Target, the immunity protein Imm1 from Nocardioides (possibly just one domain of it): MLGVLVAAAMTAGITDDGADGLPELSEAQISAAREQGVIIEVDHDRGPVDEAMAARLLAAAHVRGDPKRHQVLAVSRGAFRYAQDEDAARSDDAWLVAVSNVAAICFGGDLCPHPPDLGTEVVALTADTLDPIGDYWVFPSSD

Starting design, a 63-residue minibinder: SELEEKVEKAAKEFIEYAKKENIKRDLSLKSIKKTLRRKLKIQLRNKKKGKDYYININPYAIR

This is the structural model for those sequences.
């Protein structure tokens, strides 16, 4: 029972055809959440997000680093919560925004590995107020 | 505990960072520690398993 979903990529070779708006979170971006104790449930019935909305979400995400380098890679709408923390912030209706070229920072001394200078962060924002309620980092997959 | 010692140190580091960067968030120490504990618990587990993981912490995503 190795859940490798290969069939969903049958038409993936046409991604250069100029998609209108931003894509939803990729499988790699989604699976990174669970490894960090984050549960997200994407609402796939939303359409693409345009550049104006992506810019608003980016500004609200308050990601670290050089704003000129930040790029919104993907936006999804859905539920966000921390898996083992009933008192933590959660939302049944959040923006989930993946931003590249974010400057890494870690607090915790020797628990903080040597992070790369830049990486991808997913920030959860309440849909109605655009308040950050949580985030997670997308680690590079070896393949 | 080891985790709580790491959380205390991380909270001090966060407060110093927030001062240095003039981060304009009104965060209680309780909220800071709660968020740090959650993320550092995962990091501590990963290091004990020999995984080369890190957890980026967005100061504005702390409640």
């Amino acid at each position: 029972m190795l859940g490798v979903l290969v069939a969903a990529a049958m038409t993936a070779g046409i991604t250069d055809d100029g998609a209108d708006g931003l894509p939803e979170l990729s499988e790699a971006q989604i699976s990174a959440a669970r490894e960090q104790g984050v549960i997200i449930e994407v609402d796939h019935d939303r359409g693409p997000v345009d550049e104006a909305m992506a810019a608003r979400l980016l500004a609200a995400a308050h990601v670290r680093g050089d704003p000129k380098r930040h790029q919104v890679l993907a936006v999804s709408r859905g539920a966000f919560r921390y898996a083992q923390d009933e008192d933590a912030a959660r939302s049944d209706d959040a923006w989930l925004v993946a931003v590249s070229n974010v400057a890494a920072i870690c607090f915790g001394g020797d628990l903080c590995p040597h992070p790369p200078d830049l990486g991808t962060e997913v920030v959860a924002l309440t849909a109605d107020t655009l308040d950050p309620i949580g985030d997670y980092w997308v680690f590079p997959s070896s393949d | 505990s080891e985790l709580e010692e790491k959380v205390e140190k991380a909270a001090k580091e966060f407060i110093e960072y927030a001062k240095k960067e003039n981060i304009k968030r009104d965060l209680s120490l309780k909220s800071i520690k709660k968020t740090l504990r959650r993320k550092l618990k995962i990091q501590l587990r990963n290091k004990k398993k020999g995984k080369d993981y890190y957890i980026n912490i967005n100061p504005y995503a702390i409640r």

The site centered on a target loop carrying I105, F107, D110 and L111. The binder's first helix lay against F107, while its second reached L111, Q36, Y82 and the acidic D85 and D135. Its C-terminal loop ran past target P113, W137 and E121 to G134 and A89. All structures and binding outcomes here were computed, and none was measured. Each candidate was compared with the baseline, the best design up to that point.

The first candidate changed F to L at position 14, Y to F at 60 and A to K at 61, and was predicted to bind worse. Binder L14 and F60 kept their contacts with target F107 and H62. In the C-terminal loop, K61 formed a salt bridge with target E121, while binder N58 lost its hydrogen bond to that residue. The lysine may have displaced a useful interaction, though its effect was not isolated.

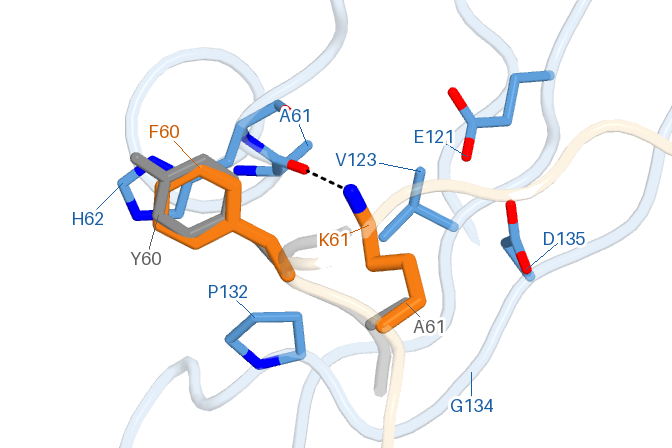
A to K at 61 and Y to F at 60 near target H62, E121 and D135, with old side chains gray, new ones orange and target residues blue. The close-ups each come from a single predicted structure, whose polar contacts are dashed; only those that persist from model to model count as bonds in the text.

I to V at position 57 left predicted binding about the same, and was not kept. Both residues touched target F107 and made a backbone-to-backbone hydrogen bond with target I105. That bond needs no particular side chain, which probably made isoleucine's extra carbon dispensable.

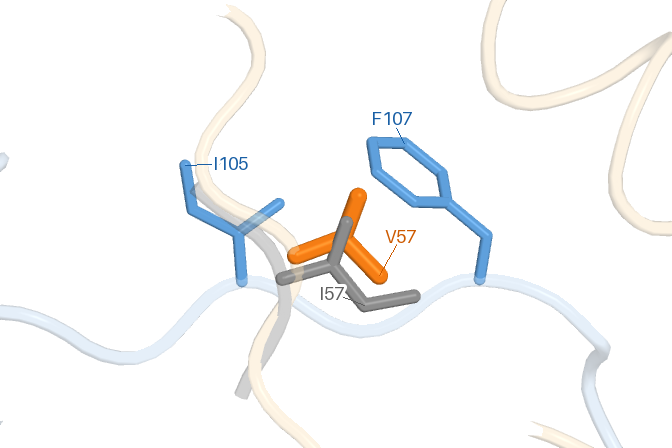
I to V at 57, with target I105 and F107.

Combining E to R at position 13, F to M at 14 and L to P at 44 also made little computed difference. The new first-helix residues still rested against target F107. In the second helix, positions 43 and 44 both lost touch with target L111. Proline usually disrupts helices, and the contacts did not explain its tolerance here.

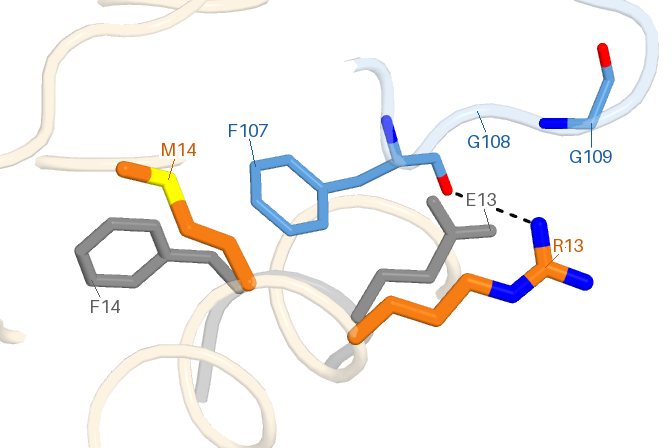
E to R at 13 and F to M at 14, with target F107, G108 and G109.

Computed binding went down with F to H at position 14, L to A at 40 and R to I at 63. Binder H14 still met target F107, and the terminal I63 still met target A89. In the second helix, however, the short A40 hardly reached target L111, which the leucine had covered. Reduced hydrophobic burial was one plausible cause.

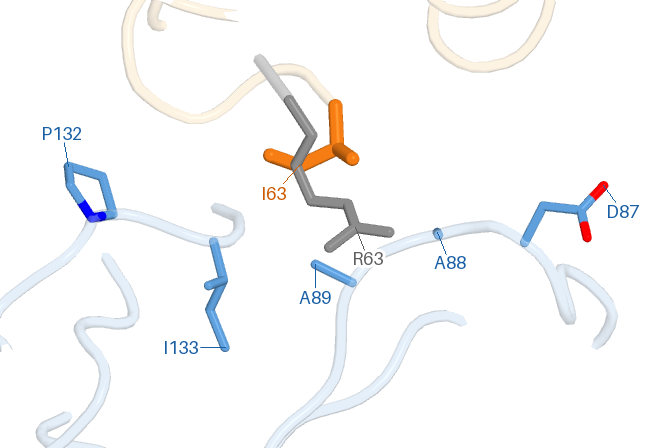
R to I at 63, with target A89, P132 and I133.

Three loop mutations, N to S at position 56, N to D at 58 and A to L at 61, were predicted to impair binding. Binder S56 lost the hydrogen bond to the target's I105 backbone, and L61 added contact with target P132. D58 replaced an amide that had bonded to target E121 with a negative charge beside that glutamate, probably causing repulsion.

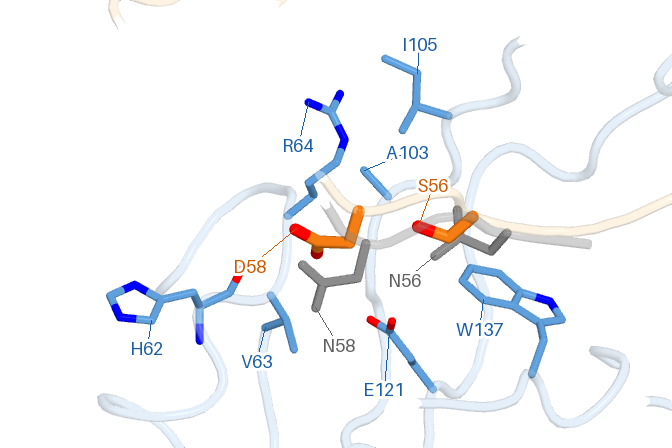
N to S at 56 and N to D at 58, with target I105, E121 and W137.

With K to I at position 47, predicted binding was essentially unchanged. This second-helix residue traded a hydrogen bond to the target's D110 backbone for nonpolar contact with target L111, apparently an even exchange. The starting design remained the baseline.

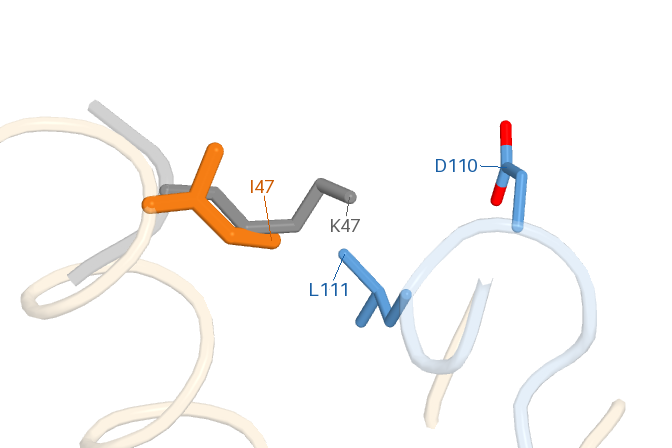
K to I at 47, with target D110 and L111.

The next candidate, with D to I at position 52, I to P at 55 and I to V at 57, was predicted to bind better. Binder I55 had only grazed the target, whereas P55 sat against target C106 and P113. Proline also restricts the backbone, which may have helped hold the loop in shape. I52 brushed target F139, and V57 kept the bond to target I105. Since valine alone had been neutral, positions 52 and 55 were the likelier contributors. All three mutations entered the baseline.

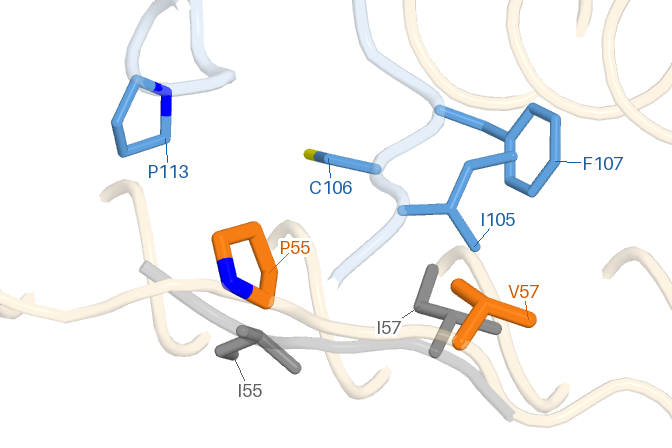
I to P at 55 and I to V at 57, with target I105, C106, F107 and P113.

Predicted binding was far weaker after I to E at position 42, K to D at 47 and A to P at 61. No reliable pose emerged, so the new contacts could not be read. Previously, binder I42 had touched target Q36, K47 had skimmed target D110, and A61 had rested on target G134 and D135. Extra negative charge near an acidic surface, or a distorted loop, could have been responsible.

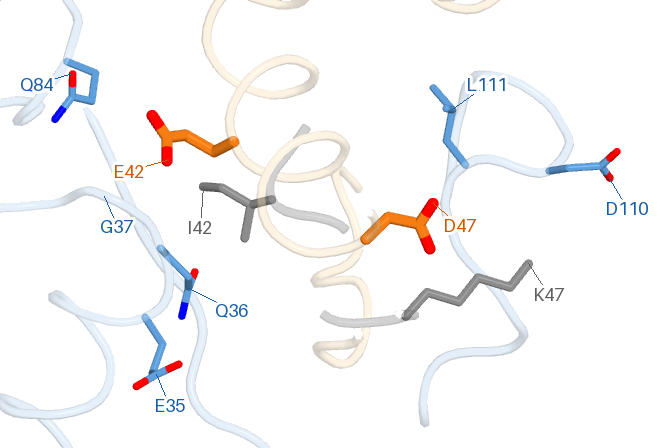
I to E at 42 and K to D at 47, with target E35, Q36, D110 and L111.

L to Q at position 36 was predicted to destabilize the complex. From the second helix, the leucine had pressed against target F107, which the glutamine scarcely reached. Binder L40 also lost contact with target G108. A polar amide was probably a poor substitute for leucine beside that aromatic ring.

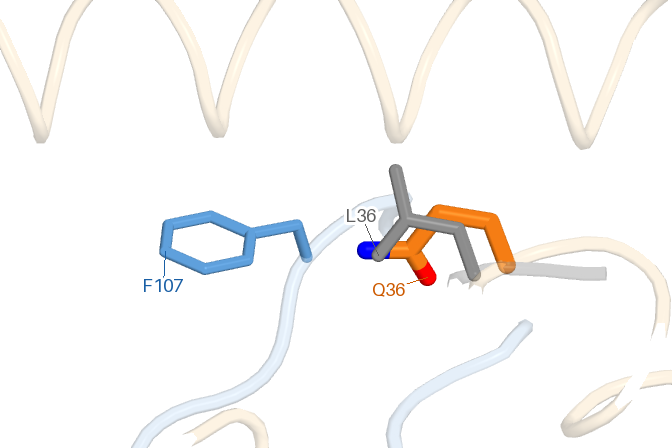
L to Q at 36, with target F107.

Changing K to Q at position 6, K to H at 39 and R to K at 45 lowered computed binding. On the first helix, Q6 made hydrogen bonds to target D110 in place of a salt bridge, though binder K9 gained one there. H39 lost the bridge to target D135, and position 45 made no lasting contact either way. Binder V57 also lost its backbone bond to target I105, leaving several possible causes.

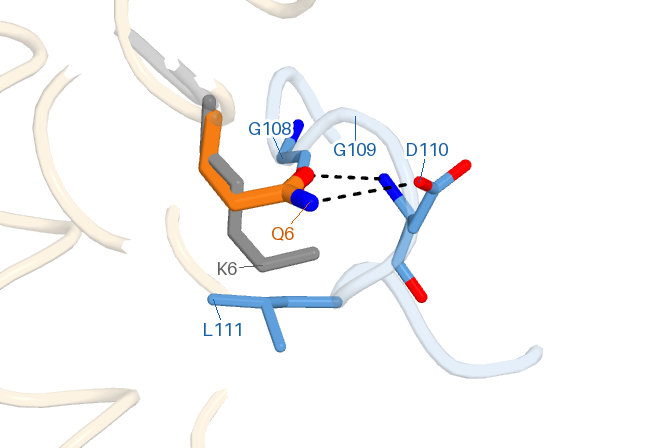
K to Q at 6, with target D110 and L111.

A to I at position 61, on its own, was predicted to bind worse. The isoleucine extended the alanine's contacts to target P132 and I133, but binder R63 came away from target A89. Every candidate replacing this alanine had fared worse in prediction, suggesting little room for a larger side chain.

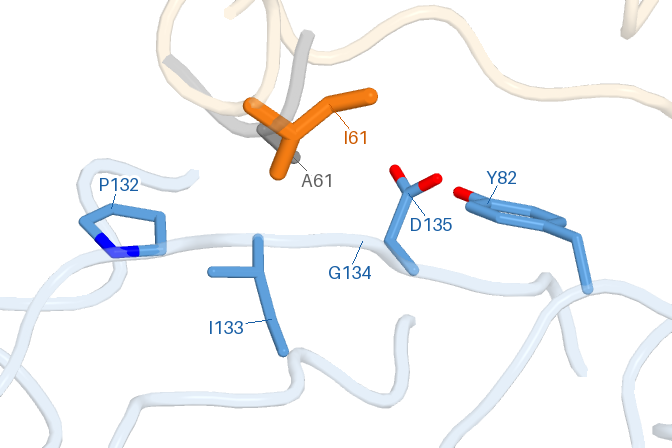
A to I at 61, with target P132, I133, G134 and D135.

R to W at position 63 weakened predicted binding. Tryptophan preserved the arginine's contacts with target A89 and I133 and its hydrogen bond to the P132 backbone. Elsewhere, binder Y17 lost its bond to target R64, and binder K51 its salt bridge with target E35. Local contacts did not explain the drop, though losing positive charge may have mattered.

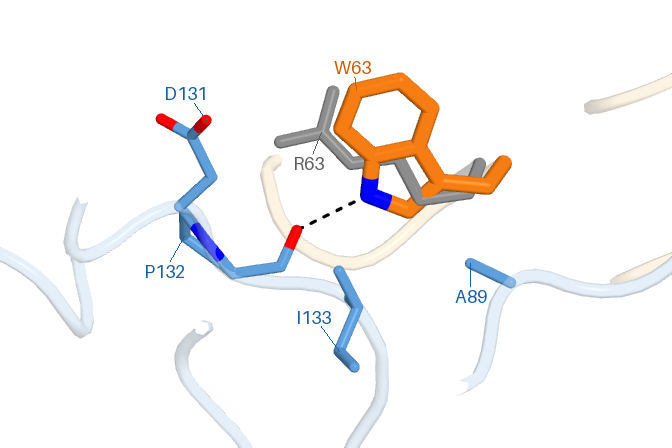
R to W at 63, with target A89, D131, P132 and I133.

Computed binding also fell with K to Y at position 34, in the second helix. Lysine had only grazed target D87 and A88, and tyrosine only D87. With target D85 also nearby, the lysine may have supplied electrostatic attraction without close contact.

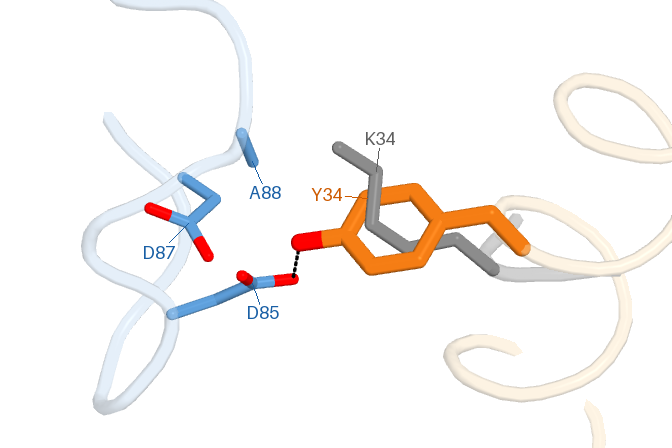
K to Y at 34, with target D85, D87 and A88.

A candidate carrying F to L at position 14, R to L at 38 and K to L at 39 was predicted to impair binding. Binder L14 stayed on target F107. L38 still touched target Y82 but lost the arginine's hydrogen bond to it, and L39 gave up the salt bridge with target D135. This side of the second helix seemed better served by basic residues.

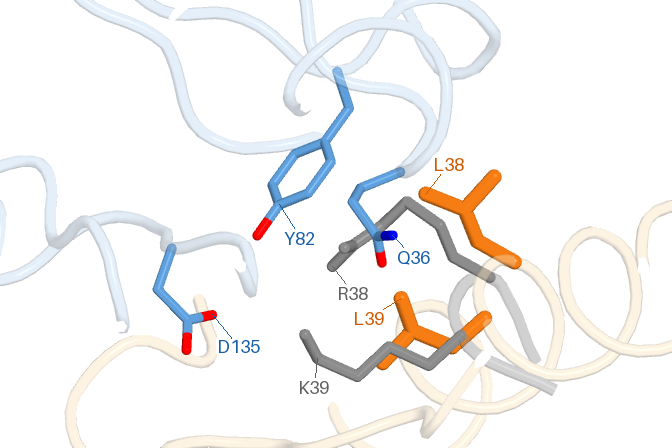
R to L at 38 and K to L at 39, with target Q36, Y82 and D135.

K to I at position 47, together with I to D at 52 and P to I at 55, gave weaker predicted binding. Binder I47 only skimmed target L111. D52 gained a hydrogen bond to target H114, but I55 lost the proline's close fit against target C106 and P113. The mutation at 47 had been neutral earlier, so these two reversions again suggested that I52, P55 or both were useful.

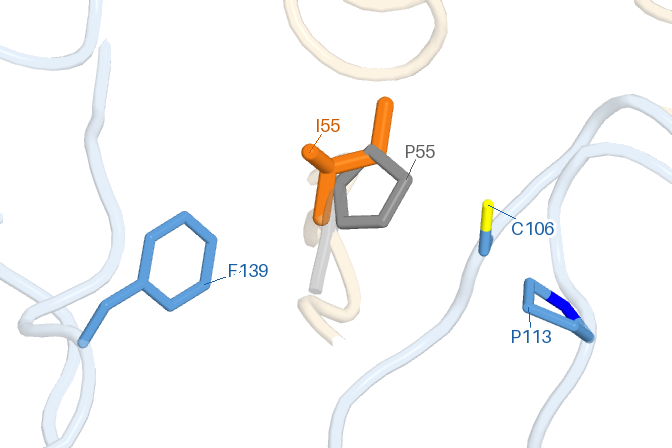
P to I at 55, with target C106, P113 and F139.

N to H at position 56 was predicted to stabilize the complex. Histidine retained the asparagine's contacts with target A104 and W137 and its hydrogen bond to the I105 backbone, while adding a bond to target E121. Its ring has two nitrogens and a flat face, which probably suited this mixed polar and aromatic spot. Binder K34 also gained a salt bridge with target D85. This candidate became the baseline.

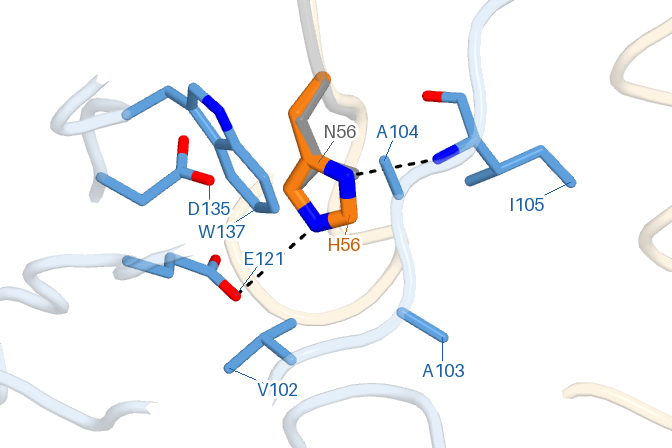
N to H at 56, with target A104, I105, E121 and W137.

Computed binding went down with R to K at position 38, L to F at 40 and I to M at 42, all in the second helix. Binder K38 kept its charge and its contact with target Y82, yet lost the salt bridge to target D85. F40 touched target L111 but no longer G108, while M42 reached target G37 as well as Q36. Side-chain shape may have mattered, but no mutation was tested separately.

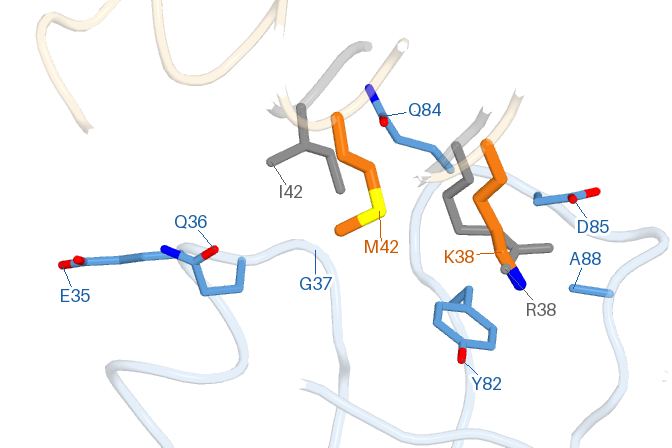
R to K at 38 and I to M at 42, with target Q36, G37, Y82 and D85.

The best design carried D to I at position 52, I to P at 55, N to H at 56 and I to V at 57. It was predicted to bind far better than the start, with a confidently modelled interface.

Final design: SELEEKVEKAAKEFIEYAKKENIKRDLSLKSIKKTLRRKLKIQLRNKKKGKIYYPHVNPYAIR

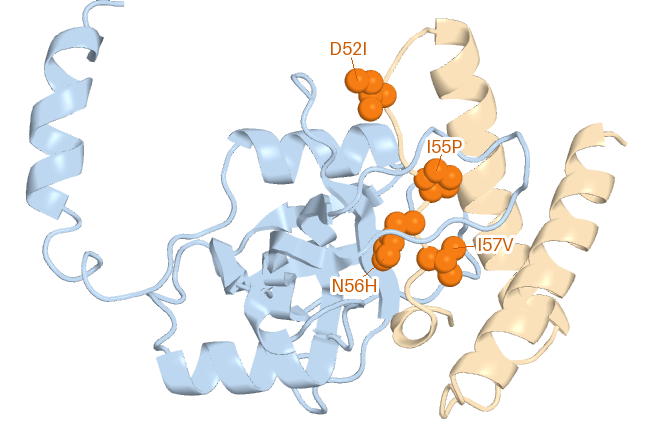
The final complex, with the target pale blue, the binder pale orange and side chains that differ from the start as orange spheres.

The predictions favored a binder that covered the target's F107 and L111 with nonpolar surface, here from A10, F14, Y17, L36 and L40. Binder positions 44 and 47 appeared more forgiving. The target's acidic residues suited basic partners, with binder K6 at D110, K34 and R38 at D85, and K39 at D135.

In the binder's C-terminal loop, the favored arrangement placed Y54 in a broad nonpolar patch that included target P115 and W137, with I52 against target F139 and P55 against target C106 and P113. Isoleucine or valine served at position 57, whose backbone bonded to target I105. Binder H56 and N58 offered hydrogen-bonding side chains to target E121, followed by a small alanine at 61 and an arginine at 63.

The computed results argued against bulk at binder position 61, a polar residue at 36, and removing the positive charge at 34 or 63. More tentatively, since these mutations came in groups, they disfavored losing the lysine at 39 or placing acidic residues next to the target's own.